Scientist: What surface does this 74-residue minibinder cover on its target, a TetR family regulatory protein from Tenacibaculum?

The target is: MTDKQQRILEVALQLFAKEGYNSVTTAKIAKEACVSEGLIFKHFKNKEGLLEAIKQLLKEKLDKIGEELLLIKDPKLILKRAIEIIFEIDKEDYDCWKLQYQLKMDPNFNAFENKKPFIHLLTGVFEKLGYEDPSQEAFLFYYINDTTFLQLLEGNISDKEGYKQFLFKKYKLI

The starting binder is: MSVKELQEAVREFLEENPEKKEAFEDEFKDPDVVPSETIELIVEEAREYVEDKGGDWDASRVGYALHKAIMEAQ

Here is the predicted structure of the unmutated complex.
């Protein structure tokens, strides 16, 4: 990906996240990225092509998380690592993840959804840990993590380390 | 066996078993995220297929890979 392609994607991502996908034009993206609209059309064809490129970046980030967790054999360490990851998200990626939440909540976008693979993995984790209802525990854990991450993105958790340690204690990971 | 090789093996399993692929596609459309007994049995069959190819992957990880393969096909 060229430097200009990456700049276009970063600007598009920021504008979509801040202003909403429907309100952002390729003309505005071109202006803010300091490129011609023609260059945007050359690399991405249209606004929908920009969104698909952003969706692919989100998929790649989620795939890397899944690959890391698949390689961990200790079931407690899988849970601990899954919690740690949401607290380690770089500020550079905040707009990317905020856009993912927008797309997930809007039925018109056929949102990228990765929960079924993770819940299947987590069900096995809770089975190995001897929980009575592993599927419901996996469901609960997934959405505790998902909601916690949303609150981190919105700046609603003032004591991040304290809350992370609370989650570790809740699941007996320390 | 690598994560890449696991993913390829489950794709092969699904292509060789189109009725089981359809069962997973139907589950992908279902808003309930708790796997059915039918899906759990298919996952165990896929685990055995992966084991026969030299993979030492448990059912939960094979289940993850099967769902990922269906998502990619959508």

Colleague: It covers a hydrophobic patch formed by the target's Leu70, Pro117, Phe118 and Leu121, with His120 alongside and the charged Lys59, Asp63 and Lys128 around it. All structures and effects here come from computation, not experiment.

Scientist: Each mutant builds on the incumbent, the best design so far. In binder helix 4, Tyr64 covers that patch, Lys68 pairs with target Asp63, and Glu72 touches target Lys59; Phe28 in helix 2 grazes target Lys116. Tighter or looser after Phe28 to Val, Tyr64 to His, Lys68 to Met and Glu72 to Asp?

Colleague: Far looser, by prediction. His64 misses target Phe118, Met68 trades the salt bridge for contact with target Phe112, and Asp72 pairs with Lys59 but sits near Asp63. The lost contacts may be responsible, though no mutation is isolated.

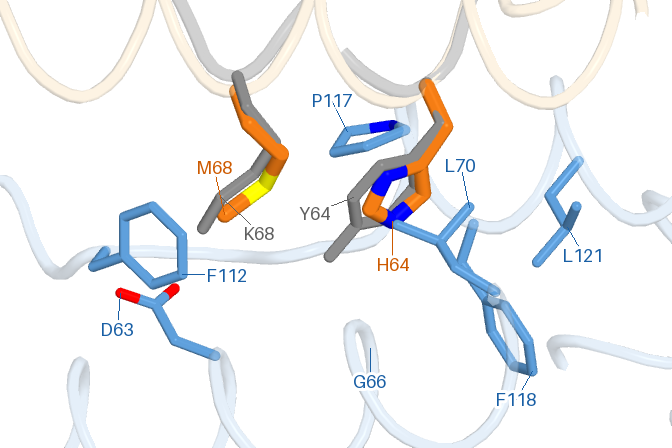
Tyr64 to His and Lys68 to Met, with old side chains gray, new ones orange, and target residues, including Asp63, Phe112 and Phe118, blue. Only one of the repeated predictions is pictured each time, with dashes for its possible hydrogen bonds; a bond that most other predictions lack is treated as absent in the text.

Scientist: Binder loop residue Val33 touches target Lys115, Ile119 and Phe139, while Arg61 in helix 4 hydrogen-bonds to the target backbone at Leu70 and Ile72. What happens to binding with Val33 to Pro and Arg61 to Gln?

Colleague: It is predicted to be roughly unchanged, so the start remains the incumbent. Pro33 keeps the same neighbors and Gln61 keeps the Leu70 bond, suggesting the Ile72 bond is dispensable.

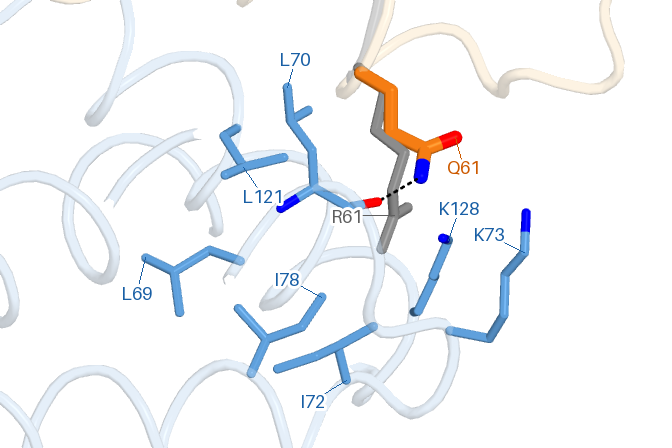
Arg61 to Gln, near target Leu70, Ile72 and Lys128.

Scientist: Binder Ile39, in helix 3, grazes target His120, and loop residue Asp58 forms a salt bridge with target Lys128. Do Ile39 to His and Asp58 to Ala tend to improve or spoil binding?

Colleague: They spoil it badly in the model. His39 rests against His120, but the bridge disappears and the binder loop loses contacts with target Ile119, His120 and Ser135. Either loss could matter.

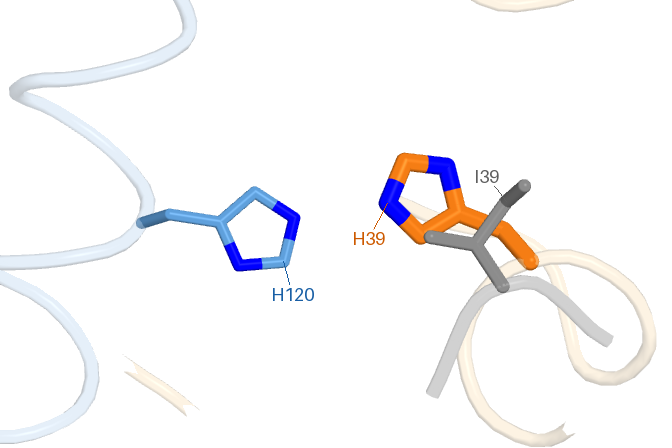
Ile39 to His, beside target His120.

Scientist: How would binding shift if the binder took on Asp58 to Ser and Lys68 to Glu, replacing the partners of target Lys128 and Asp63?

Colleague: It would likely weaken greatly. The mutant cannot be placed reliably on the target, so its contacts are unknown. Removing both charge pairs and offering Asp63 another acid is a plausible cause.

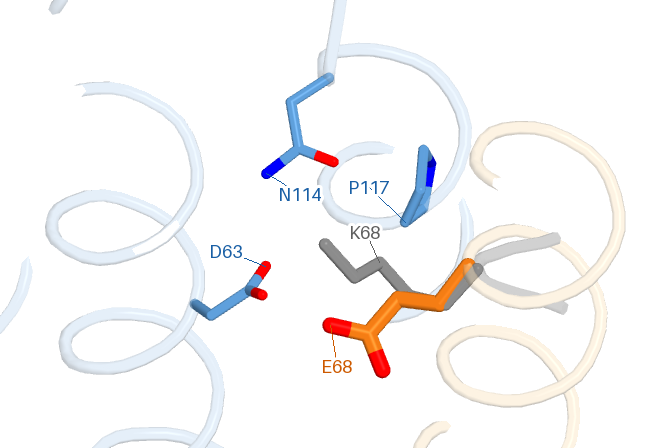
Lys68 to Glu, laid onto the earlier design's pose, near target Asp63, Asn114 and Pro117.

Scientist: Binder His67, in helix 4, lies against target Lys116, Pro117 and His120, hydrogen-bonding to the last; Glu44 in helix 3 has no lasting target contact. Tighter or looser after Glu44 to Asp and His67 to Asn?

Colleague: Tighter, by prediction, and both enter the incumbent. Asn67 keeps the hydrogen bond without pressing against His120. A smaller polar group may fit better there, though Asp44 could contribute.

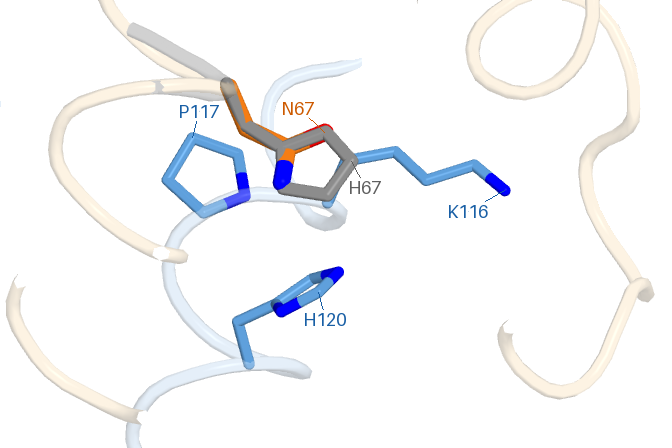
His67 to Asn, near target Lys116, Pro117 and His120.

Scientist: Binder loop residue Pro31 brushes target Lys115, Lys116 and Phe139, and Lys68 still pairs with target Asp63. What happens if we go with Pro31 to Leu and Lys68 to Tyr?

Colleague: Predicted binding gets weaker. Leu31 makes little contact, while Tyr68 hydrogen-bonds to Asp63 and touches target Phe112 and Pro117. A neutral hydrogen bond may be a poor replacement for the charge pair.

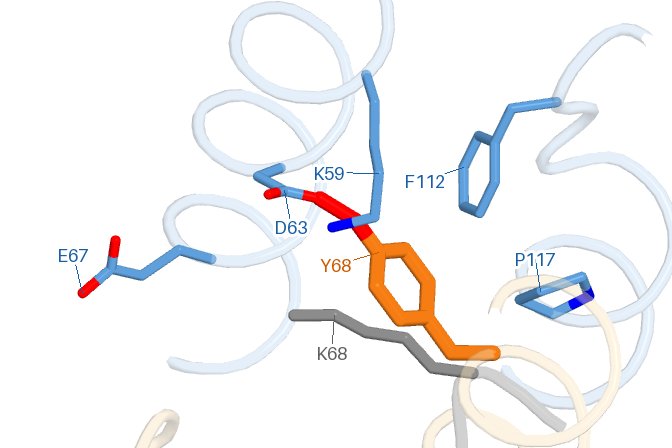
Lys68 to Tyr, near target Asp63, Phe112 and Pro117.

Scientist: Binder Val3, in helix 1, touches target Glu67, Leu70 and Leu71; Ser60 in helix 4 skims target His120, Leu121 and Gly124. Do Val3 to Arg and Ser60 to Met improve or spoil binding?

Colleague: They are expected to spoil it. Arg3 forms a salt bridge with Glu67 but leaves Leu71, and Met60 reaches target Leu121, Gly124, Val125 and Lys128. These contacts don't readily explain the decline.

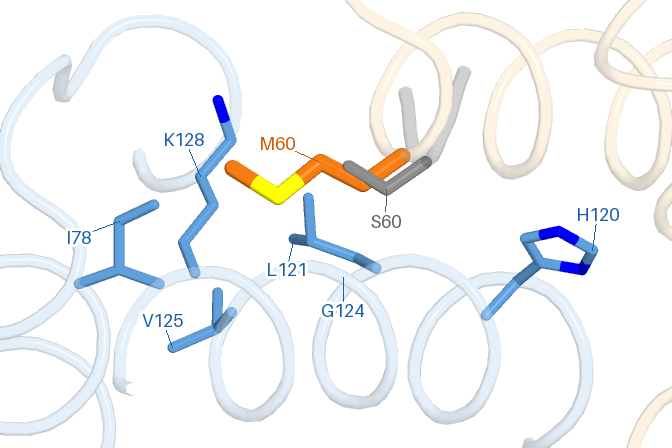
Ser60 to Met, near target Leu121, Gly124, Val125 and Lys128.

Scientist: Binder loop residue Pro35 rests on target His120, and Arg61 bonds to the target backbone while lying near target Lys128. How would binding shift with Pro35 to Arg and Arg61 to Val?

Colleague: It is predicted to strengthen, making this the incumbent. Arg35 pairs with target Glu127, and neighboring Val34 gains a backbone hydrogen bond to His120. Val61 gives up the backbone bonds but still touches target Leu70. Both the new bridge and reduced repulsion from Lys128 may help.

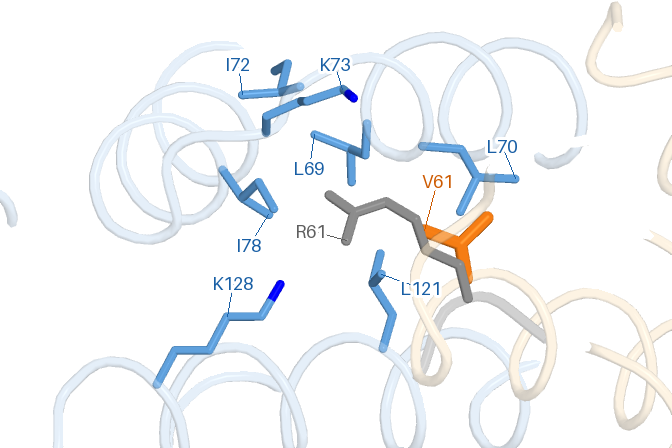
Arg61 to Val, near target Leu70, Ile72 and Lys128.

Scientist: Binder Phe28 now leans on target Lys116 and makes a backbone hydrogen bond to it; Lys68 pairs with target Asp63, near target Lys59. Tighter or looser after Phe28 to Ser and Lys68 to Asp?

Colleague: Much looser in the model. Ser28 keeps only the backbone bond. Asp68 pairs with Lys59 but faces the like charge of Asp63, which suggests Asp63 is the partner that matters.

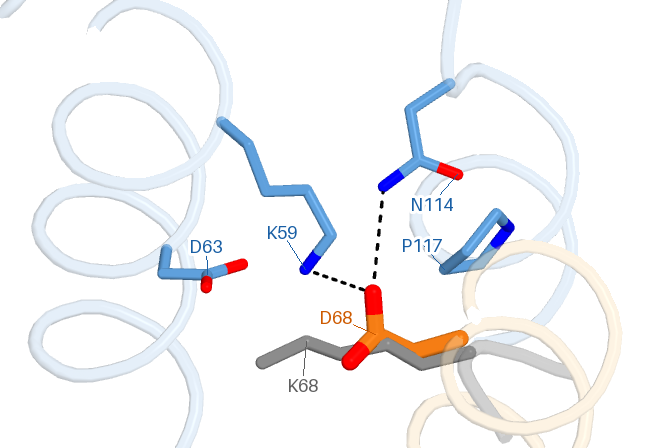
Lys68 to Asp, near target Lys59 and Asp63.

Scientist: Binder Val34 touches target Ile119, His120 and Phe139, Glu40 in helix 3 grazes His120, and Arg35 and Asp58 hold their salt bridges. What happens with Val34 to Phe, Arg35 to Asp, Glu40 to Pro and Asp58 to Ala?

Colleague: Computed binding gets far weaker. Both bridges vanish, and Phe34 shifts toward target Thr123 and Ser135, losing its backbone bond. Proline may also disturb helix 3, so several causes are possible.

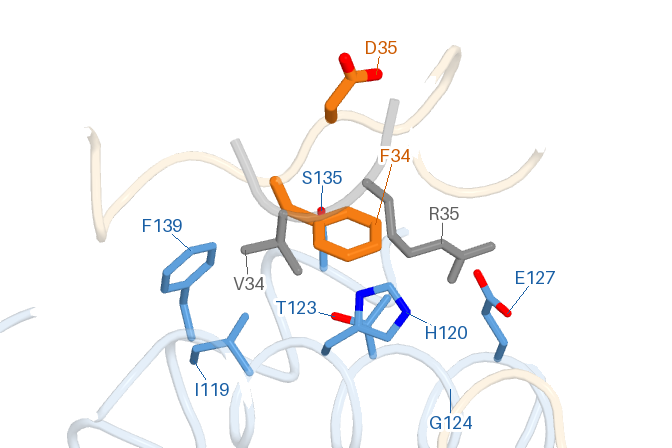
Val34 to Phe and Arg35 to Asp, near target His120, Glu127 and Phe139.

Scientist: Binder Tyr64 covers the hydrophobic patch, and Met71, further along helix 4, touches target Phe112, Asn114 and Pro117. Do Tyr64 to His and Met71 to Leu tend to improve or spoil binding?

Colleague: They spoil it, by prediction. His64 again misses target Phe118, and Leu71 retains only Asn114. The smaller ring probably covers the patch less well.

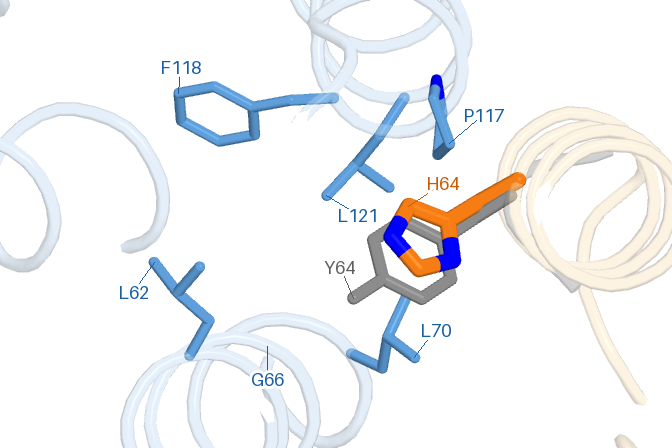
Tyr64 to His, near target Leu70, Pro117, Phe118 and Leu121.

Scientist: Binder Glu27, in helix 2, brushes target Lys116. Arg35 pairs with target Glu127, Ser60 touches target Leu121, and Asn67 meets target Lys116 and Pro117. How would binding shift with Glu27 to Trp, Arg35 to Tyr, Ser60 to Asn and Asn67 to Asp?

Colleague: A large weakening is expected. Trp27, Asn60 and Asp67 all make hydrogen bonds to the target, but Tyr35 loses the bridge and binder Val34 lets go of target His120. The loop's losses may outweigh those gains.

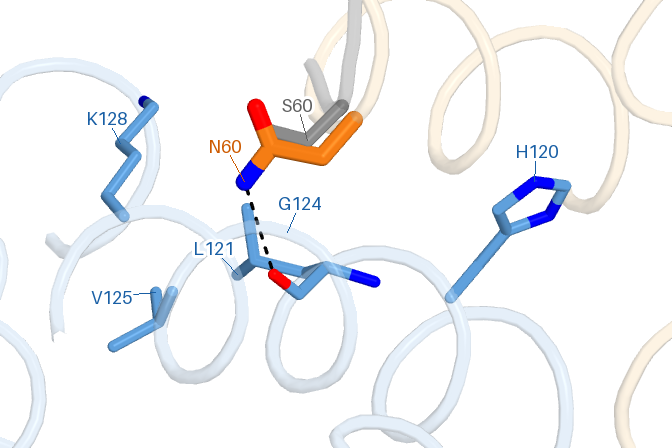
Ser60 to Asn, near target Leu121 and Gly124.

Scientist: Binder Val43, in helix 3, only just reaches target His120, and Asn67 sits against target Lys116 and Pro117. Tighter or looser after Val43 to Ile and Asn67 to His?

Colleague: Looser, the model says. Ile43 stays marginal. His67 adds contact with His120, but binder Val34 and Tyr64 lose packing against target His120 and Leu121, respectively. This again suggests histidine crowds the site.

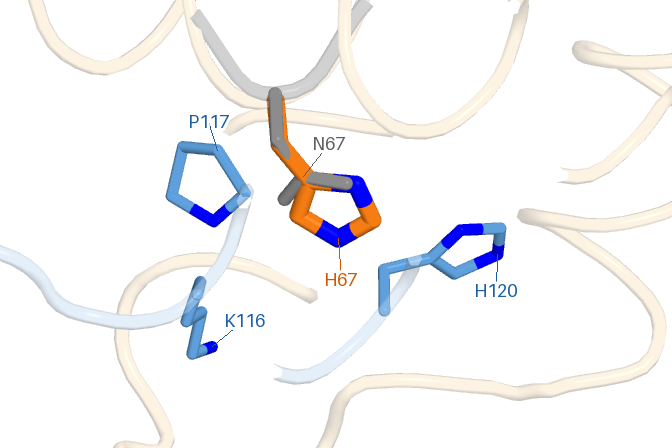
Asn67 to His, near target Lys116, Pro117 and His120.

Scientist: Take the binder's bridges to target Glu127 and Lys128, its light touch on His120 and its ring on the patch. What happens with Arg35 to Met, Asp58 to Gly, Val43 to Ile and Tyr64 to Trp?

Colleague: Predicted binding gets much weaker. Both bridges go, and Trp64, although larger, loses target Phe118 and Leu121. Shape may count for more than size there, but the lost charges could also explain the result.

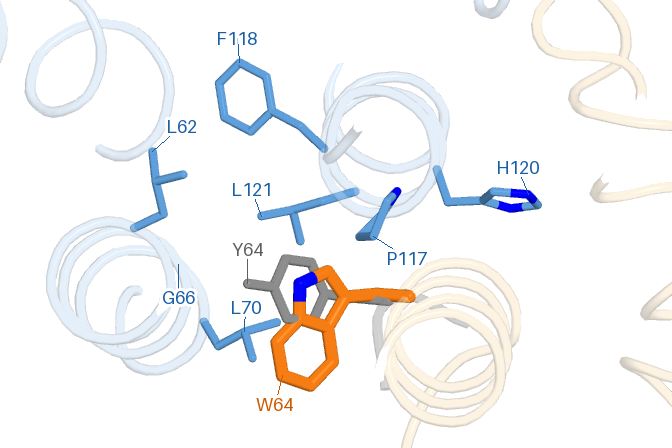
Tyr64 to Trp, near target Leu70, Pro117, Phe118 and Leu121.

Scientist: Binder Val33 makes a backbone bond to target Lys116, Glu40 skims target His120, Ser60 meets target Leu121, and Met71 lies on target Phe112, Asn114 and Pro117. Do Val33 to Leu, Glu40 to Asp, Ser60 to Ala and Met71 to Glu improve or spoil binding?

Colleague: They are predicted to improve it, and all join the incumbent. Leu33 and Ala60 preserve the old contacts, Asp40 has no stable one, and Glu71 hydrogen-bonds to the target backbone at Glu113 and Asn114. A carboxylate suits exposed loop amides, which may explain the gain, though it isn't tested alone.

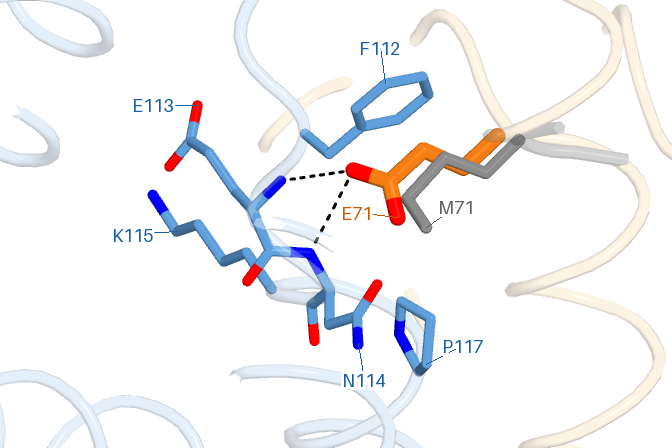
Met71 to Glu, near target Phe112, Glu113 and Asn114.

Scientist: Binder loop residue Asp32 grazes target Phe139, and Glu72 pairs with target Lys59, near target Asp63. How would binding shift with Asp32 to Leu and Glu72 to Trp?

Colleague: It would likely weaken, going by the model. Leu32 settles against Phe139 and Trp72 hydrogen-bonds to Asp63, but the Lys59 bridge goes, as does binder Glu71's bond to target Glu113. The added bulk apparently doesn't compensate.

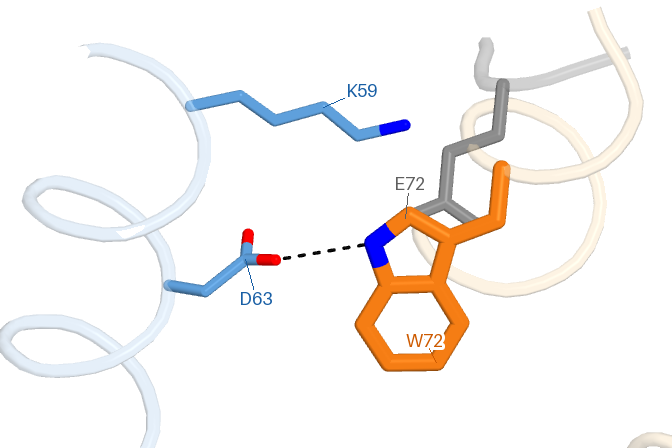
Glu72 to Trp, near target Lys59 and Asp63.

Scientist: Which design comes out best overall?

Colleague: The incumbent, predicted to bind far better than the start, with a confidently modelled interface. It carries Val33 to Leu, Pro35 to Arg, Glu40 to Asp, Glu44 to Asp, Ser60 to Ala, Arg61 to Val, His67 to Asn and Met71 to Glu.

Its sequence is: MSVKELQEAVREFLEENPEKKEAFEDEFKDPDLVRSETIDLIVDEAREYVEDKGGDWDAAVVGYALNKAIEEAQ

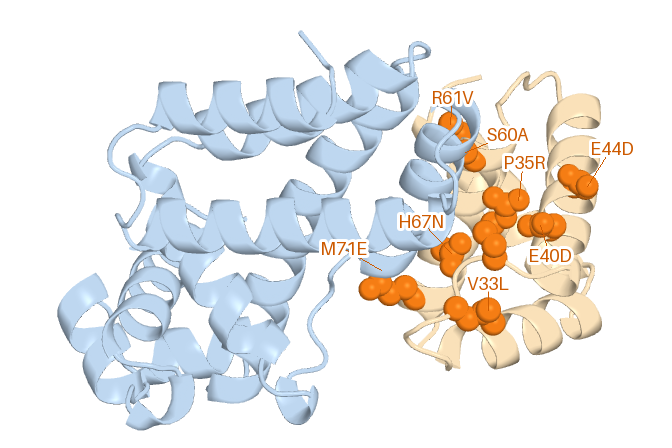
The whole final complex, target pale blue and binder pale orange, with side chains that differ from the start as orange spheres.

Scientist: So what does this target want from a binder?

Colleague: The mutations come in groups, so single preferences are inferences. On the hydrophobic patch, the predictions favor binder Tyr64, flanked by compact Ala60 and Val61, with the small, polar Asn67 beside target His120. Around it they favor complementary charges: binder Arg35, Asp58, Lys68 and Glu72 facing target Glu127, Lys128, Asp63 and Lys59, respectively. They also favor binder Val34 against target Ile119 and Phe139, and binder Glu71 accepting hydrogen bonds from the target loop. They disfavor removing or reversing those paired charges, replacing Tyr64 with histidine or tryptophan, and enlarging binder positions 60 or 67, even when that adds contacts.